Engineer: The target is a cold-shock protein from Actinomycetota, and the site is a sheet with exposed aromatic rings, bordered by charged residues. How does a nanobody cover the greasy middle while satisfying the polar rim?

Target: MESGVVKWFNPEKGFGFIERESGGDVFVHFSDIKADGYRTLNEGEAVQFDVVEGDRGPKATNVTRQV

Starting nanobody: QVQLVESGGGLVQAGDSLRLSCAASGRTDNIVADGWFRQALGKEREFVAVIAWDDGSTYYTDSVKGRFTISRDNAKNTVYLQMNSLKPEDTAVYYCARLVNLSGSGSSASDYEFYWGQGTQVTVSS

Predicted structure:
Amino acid sequence: MESGVVKWFNPEKGFGFIERESGGDVFVHFSDIKADGYRTLNEGEAVQFDVVEGDRGPKATNVTRQV
Amino acid sequence: QVQLVESGGGLVQAGDSLRLSCAASGRTDNIVADGWFRQALGKEREFVAVIAWDDGSTYYTDSVKGRFTISRDNAKNTVYLQMNSLKPEDTAVYYCARLVNLSGSGSSASDYEFYWGQGTQVTVSS
């Protein structure tokens, strides 16, 4: 479980990037957003998430908004 | 399936400009976006810029807005990063990336995969 801030997310394209508190940025897809209501994120939003290391880089999973 | 080759890096002084190129070969379908990332010594790789394949929409990390421009030449299958007003803080290895939708559906994160180039060093002296 990590914390970070949404750099950007395009709800029409369904993906974006989160700035990790630990440093670096991680890809997020809408299917990994756990939210009441719409599976979208807003720039600057604080989030918590897990990171899965793939062959071609990290991806965020279990993404939830803080507060 | 996708080969990416960066070029155009080098040593420059603060305030200078550079243009990076990323020549892509291999897979030419199901491309979602092309982009640039960078990794400074002792830091994690960070997002710099991306250009969406379908409509050409662009996104930039805040620290480069107004200075860097991403563009694409489809005829040459090449993506560019024009870097103006370079600062020592921009010193990093710059990686080209291509995001592909492997299944064509786009409904799951596992459908999406990045391909990476080898990186090109940009060094900005003060």

Analyst: The structures and the shifts in binding all come from computation, with no measurement to confirm them. Numbering is sequential along each chain, not an antibody scheme.

Engineer: The first round is Ser107Gln in CDR3, where the serine only grazes the target's His29, Phe30 and Ser31. Gain or loss?

Analyst: A predicted wash, so the baseline stays. Glutamine grazes the same residues, and its extra length apparently finds nothing to grip.

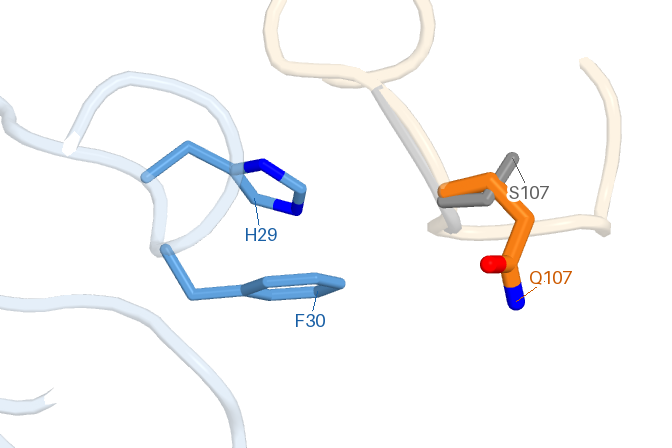
Ser107Gln near target His29 and Phe30, with the old side chain gray, the new one orange and target residues blue. The close-ups each come from a single predicted structure, whose polar contacts are dashed; a bond that most other predictions lack is treated as absent in the text.

Engineer: Next is Ser107Phe+Tyr112Lys. Tyr112, also in CDR3, rests against target Phe27 and His29, its backbone hydrogen-bonding to target Lys59. Does the pair improve or spoil binding?

Analyst: It is predicted to spoil it. No reliable pose emerges. Trading a packed ring for a charge could be costly, but either mutation may be responsible.

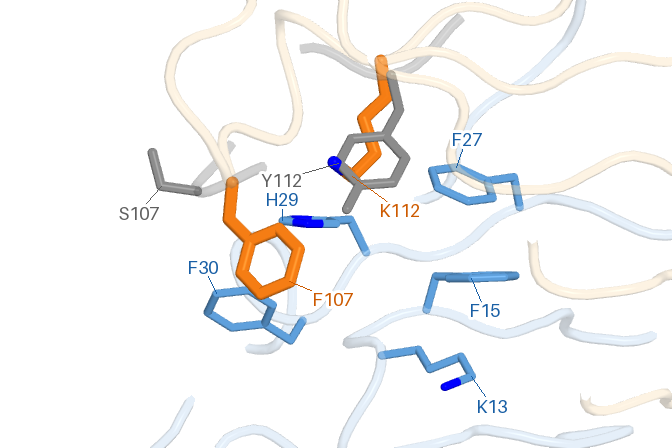
Ser107Phe+Tyr112Lys with target Phe15, Phe27, His29 and Phe30.

Engineer: Ala52 in CDR2 sits against target Lys13. Does the binder attach better after Ala52Glu?

Analyst: No, less well in the model. Glutamate hydrogen-bonds to target Asn10 and still touches Lys13, but the binder's Asp55 loses its salt bridge to that lysine. Another acid may crowd a spot already served by the binder's Asp54 and Asp55.

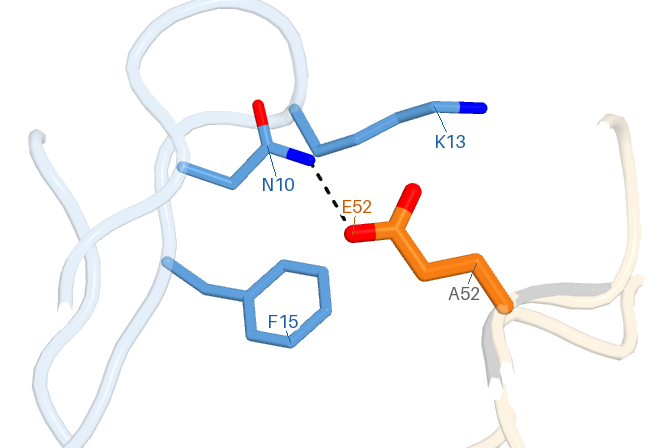
Ala52Glu with target Asn10, Lys13 and Phe15.

Engineer: Asp55Gln+Tyr112Leu replaces that bridging CDR2 aspartate and the ring on target Phe27 and His29. Does it weaken or strengthen the association?

Analyst: The prediction is that it weakens it. Gln55 hydrogen-bonds to target Glu12 instead, while Leu112 keeps only His29. The binder's Ala109 and Glu113 also let go of target Lys59. New packing around target Lys13 and Phe15 apparently cannot compensate.

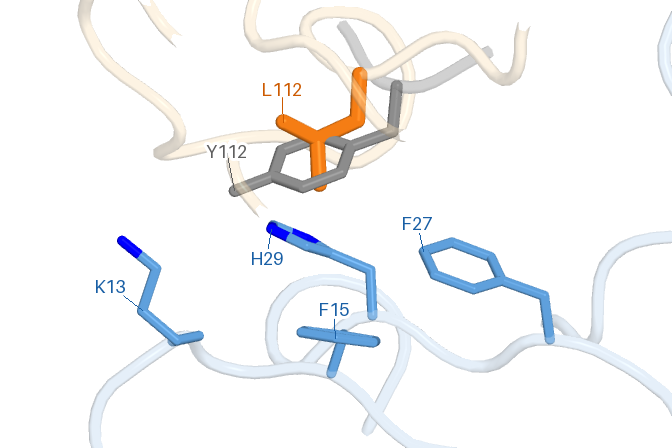
Tyr112Leu with target Lys13, Phe15, Phe27 and His29.

Engineer: Now Tyr59Arg+Gly106Leu. Tyr59 in CDR2 lies against target Trp8 and Asn10, hydrogen-bonding to the latter, and the backbone of CDR3's Gly106 bonds to target His29. Improvement or liability?

Analyst: A large predicted liability, with no dependable pose. Arginine may suit the tryptophan's surroundings poorly, or the loop may need glycine's flexibility; this pair cannot tell us which.

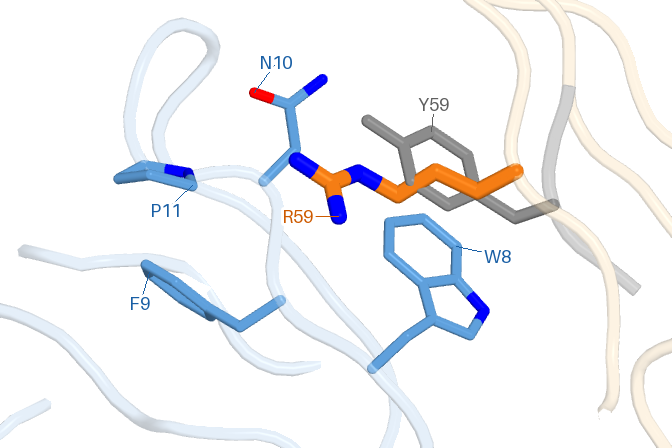
Tyr59Arg with target Trp8, Phe9, Asn10 and Pro11.

Engineer: Ala52Met+Ser107Gln revisits the alanine against target Lys13 and the lightly touching serine. Does it affect binding?

Analyst: It seems to: predicted binding improves, and both mutations enter the baseline. Met52 reaches target Trp8 and Phe15, while Gln107 still only grazes. Since Ser107Gln alone is neutral, methionine probably earns the credit, its flexible, nonpolar chain fitting against rings that alanine cannot reach.

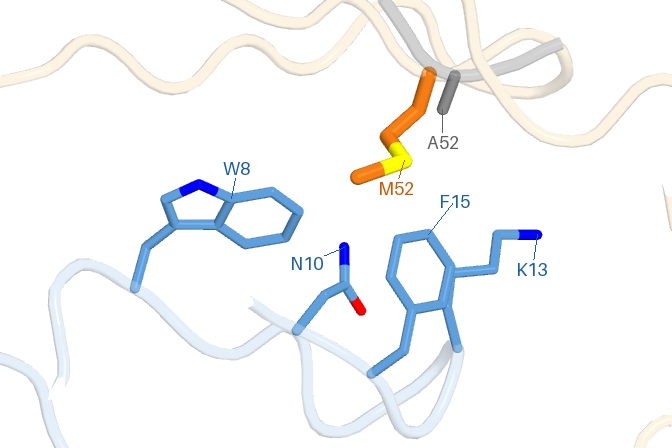
Ala52Met with target Trp8, Asn10, Lys13 and Phe15.

Engineer: Tyr59Leu+Glu113Asp changes the tyrosine on target Trp8 and Asn10, and a CDR3 glutamate lying against target Arg56. Is that a gain or a loss?

Analyst: A computed loss. Leu59 keeps Trp8 but gives up Asn10, and Asp113 forms a salt bridge with Arg56. Elsewhere, binder Lys65 loses its bridge to target Glu43, and Tyr112 leaves target Phe15. A new ion pair evidently guarantees nothing.

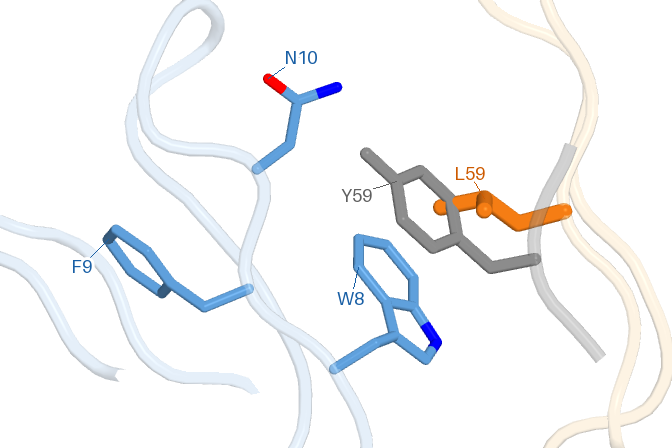
Tyr59Leu with target Trp8, Phe9 and Asn10.

Engineer: Asp54Lys+Tyr59Ile alters the same tyrosine, plus a CDR2 aspartate salt-bridged to target Lys13. Does it tend to improve or spoil binding?

Analyst: It tends to spoil it in the prediction. Ile59 retains only target Trp8, and Lys54 hardly meets Lys13. Replacing attraction with like charge is a plausible cause, though it is not isolated.

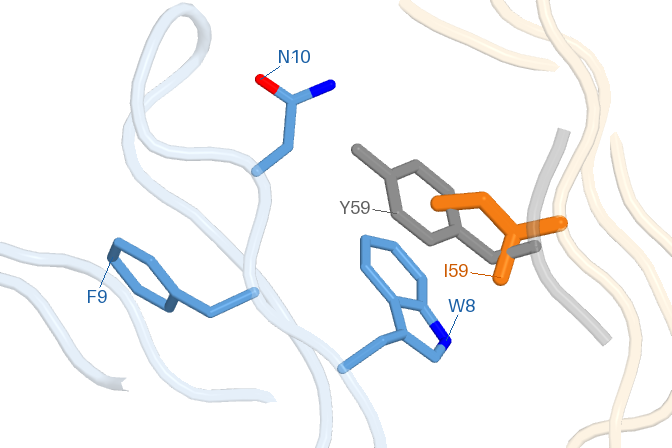
Tyr59Ile with target Trp8, Phe9 and Asn10.

Engineer: Tyr59Val+Ser108Asn again replaces the tyrosine on target Trp8 and Asn10, along with a CDR3 serine skimming target His29 and Ser31. Does the binder attach better?

Analyst: Yes, it is predicted to, and this becomes the baseline. Val59 touches Trp8, and Asn108 skims as serine does. Binder Asp55 no longer sits near the like-charged target Glu12, but that also happens with Tyr59Leu+Glu113Asp. The contacts do not explain the gain, though they suggest the hydrogen bond to Asn10 is dispensable.

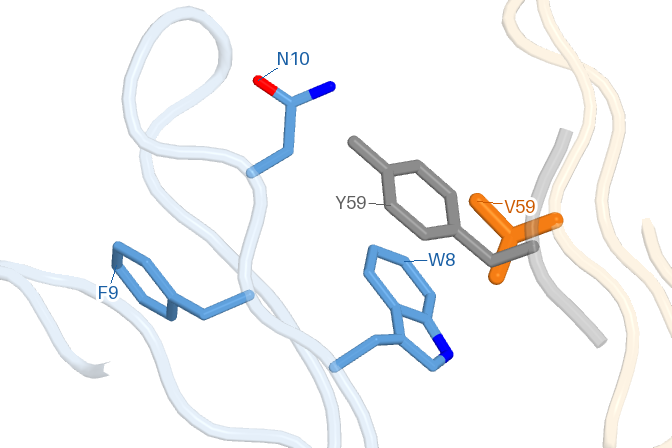
Tyr59Val with target Trp8, Phe9 and Asn10.

Engineer: Tyr115 in CDR3 leans on target Arg56. Does Tyr115Asn weaken or strengthen the association?

Analyst: It weakens the modelled association. Asparagine scarcely reaches Arg56, and the salt bridge from binder Glu113 to target Lys59 disappears. A broad ring probably supports arginine's flat, charged group better than a short amide does.

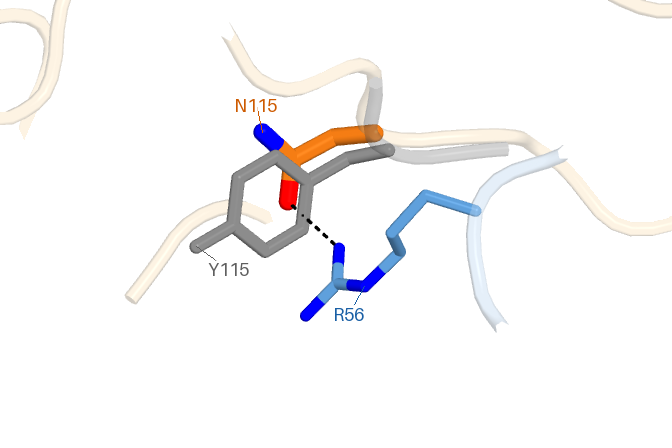
Tyr115Asn with target Arg56.

Engineer: Ala109 in CDR3 touches target His29, and its backbone hydrogen-bonds to His29, Ser31 and Lys59 there. Is Ala109Val an improvement or a liability?

Analyst: Neither; it is predicted to be neutral, and alanine stays. Valine adds packing with target Asp32 but keeps only the bond to Ser31. Binder Tyr112 gains contacts while Met52 and Asp55 lose target Lys13, so the changes may cancel.

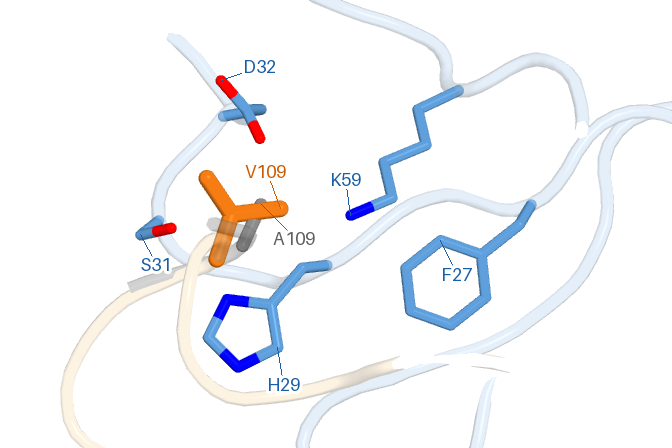
Ala109Val with target Phe27, His29, Ser31, Asp32 and Lys59.

Engineer: Consider Asp54Thr+Glu113Tyr. The aspartate pairs with target Lys13; the glutamate pairs with target Lys59 and touches Arg56. Is binding affected?

Analyst: It seems so: predicted binding weakens sharply. Thr54 hydrogen-bonds to Lys13, and Tyr113 lies against the target's Asp55 and Arg56, bonding to the arginine. Both salt bridges are gone, as is Tyr112's backbone bond to target Lys59. Neutral contacts appear to be poor substitutes here.

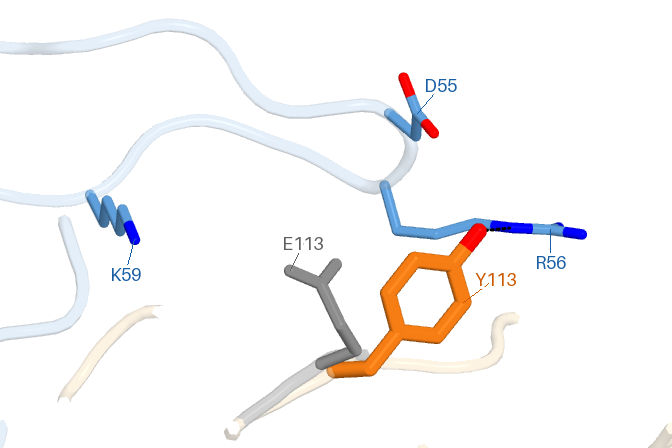
Glu113Tyr with target Asp55, Arg56 and Lys59.

Engineer: In Asn108Tyr+Phe114Asp, the asparagine skims target His29 and Ser31, while the CDR3 phenylalanine nestles against target Phe17 and Phe27. Gain or loss?

Analyst: A heavy predicted loss, without a trustworthy pose. Burying a carboxylate against aromatic rings would strip its water without supplying a partner, although the bulky Tyr108 could also contribute.

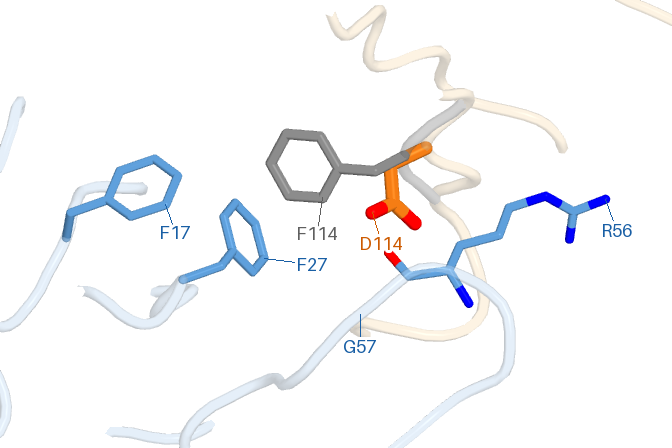
Phe114Asp, laid onto the earlier design's pose, with target Phe17, Phe27, Arg56 and Gly57.

Engineer: Asp54Arg+Gly106Asp changes the partner of target Lys13 and the glycine bonded to target His29. Does it improve or spoil binding?

Analyst: It spoils predicted binding badly. Arg54 puts positive charge beside Lys13, and binder Asp55 loses its bridge too. Asp106 merely brushes target His29 and Phe30, without the backbone bond. Both disruptions could matter.

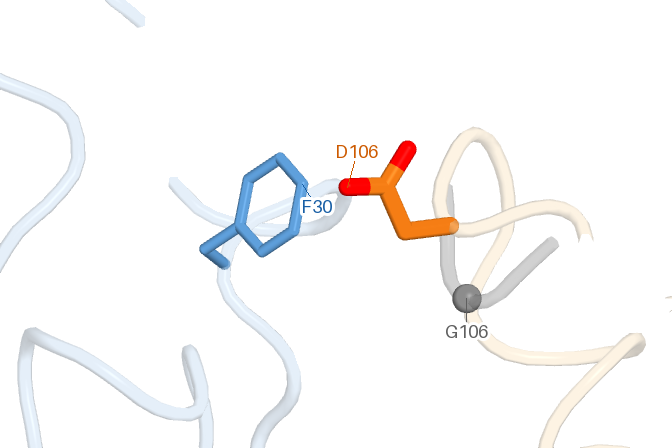
Gly106Asp with target Phe30.

Engineer: Leu99 in CDR3 fits against target Phe15 and Phe27. After Leu99Arg, does the binder attach better?

Analyst: No, far less well by prediction, and the pose is uncertain. This single mutation suggests that the spot wants a compact, nonpolar side chain and cannot accommodate a long, charged one.

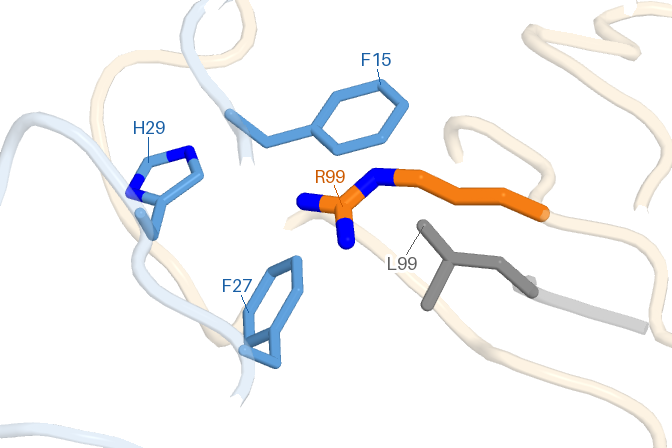
Leu99Arg with target Phe15, Phe27 and His29.

Engineer: Asp54Gly+Phe114Leu replaces the acid at target Lys13 and the ring on target Phe17 and Phe27. Weaker or stronger?

Analyst: Much weaker in the calculation, again with no settled pose. Leucine preserves greasiness but not a flat ring, and glycine cannot form the salt bridge. Their separate costs are unknown.

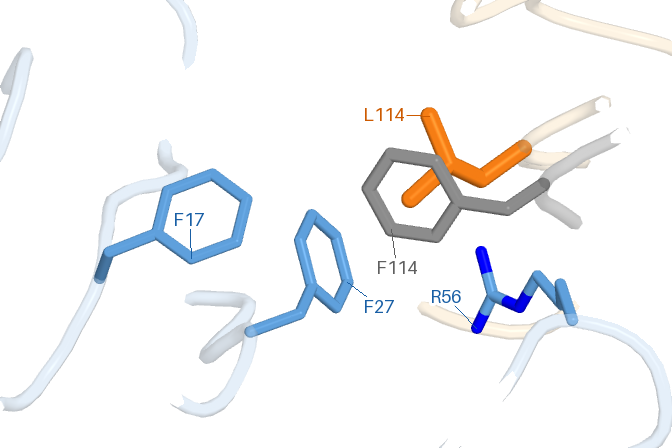
Phe114Leu with target Phe17, Phe27 and Arg56.

Engineer: Asn101 in CDR3 has no consistent contact with the target. Does Asn101Asp improve binding, or is it a liability?

Analyst: It improves predicted binding and joins the baseline. Aspartate makes no consistent contact either, so the interface offers no direct explanation. An effect on loop shape or longer-range electrostatics is conceivable.

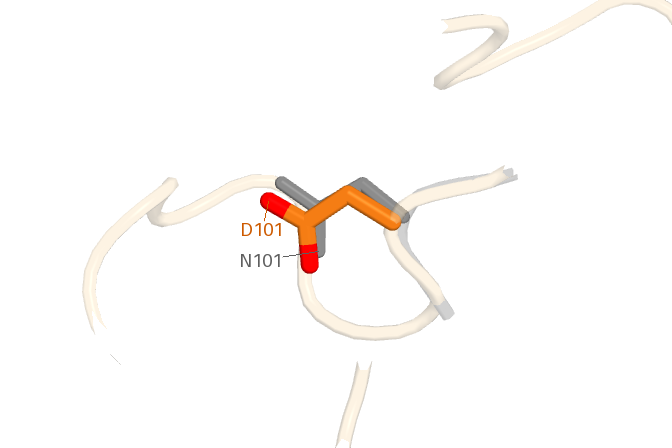
Asn101Asp, with no target residue close enough to be drawn.

Engineer: Tyr112 still lies on target Phe27 and His29, its backbone bonded to target Lys59. Does Tyr112His affect binding?

Analyst: It appears to: computed binding drops steeply. Histidine keeps only His29, and the binder's Gly106 and Ala109 lose backbone bonds to target His29 and Ser31, respectively. Like leucine, it misses Phe27, so the larger ring probably both covers that residue and braces the loop.

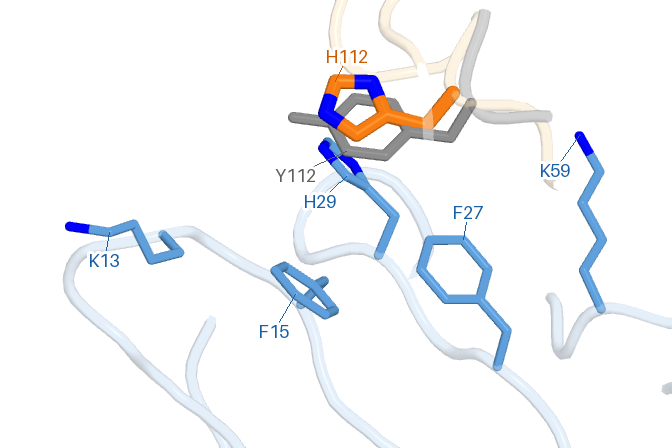
Tyr112His with target Phe15, Phe27, His29 and Lys59.

Engineer: Which design comes out best overall?

Analyst: The one carrying Ala52Met+Tyr59Val+Asn101Asp+Ser107Gln+Ser108Asn. It is predicted to bind far better than the start, with a confidently modelled interface.

Its sequence: QVQLVESGGGLVQAGDSLRLSCAASGRTDNIVADGWFRQALGKEREFVAVIMWDDGSTVYTDSVKGRFTISRDNAKNTVYLQMNSLKPEDTAVYYCARLVDLSGSGQNASDYEFYWGQGTQVTVSS

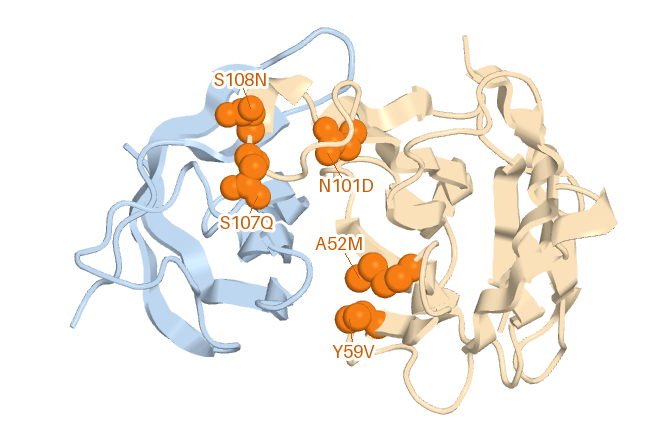
The final complex, with the target pale blue, the binder pale orange and side chains that differ from the start as orange spheres.

Engineer: What does this target want from a binder?

Analyst: The predictions favor nonpolar cover for its rings: binder Met52 on Trp8 and Phe15, Leu99 on Phe15 and Phe27, Tyr112 on Phe27 and His29, and Phe114 on Phe17 and Phe27. Valine serves at binder position 59. The framework's Phe37 and Phe47 also cover target Phe17, though neither is varied here.

At the rim, they favor binder Asp54 and Asp55 facing target Lys13, Glu113 facing target Lys59, and Tyr115 against target Arg56. The binder's Gly106 and Ala109 supply backbone bonds around target His29, and Asp101 is preferred for unclear reasons.

They disfavor charge at binder positions 52 and 99, and smaller replacements for Tyr112 or Tyr115. Less certainly, because those mutations come in pairs, they argue against replacing the binder's Phe114 or Gly106, or removing the acids that meet the target's lysines.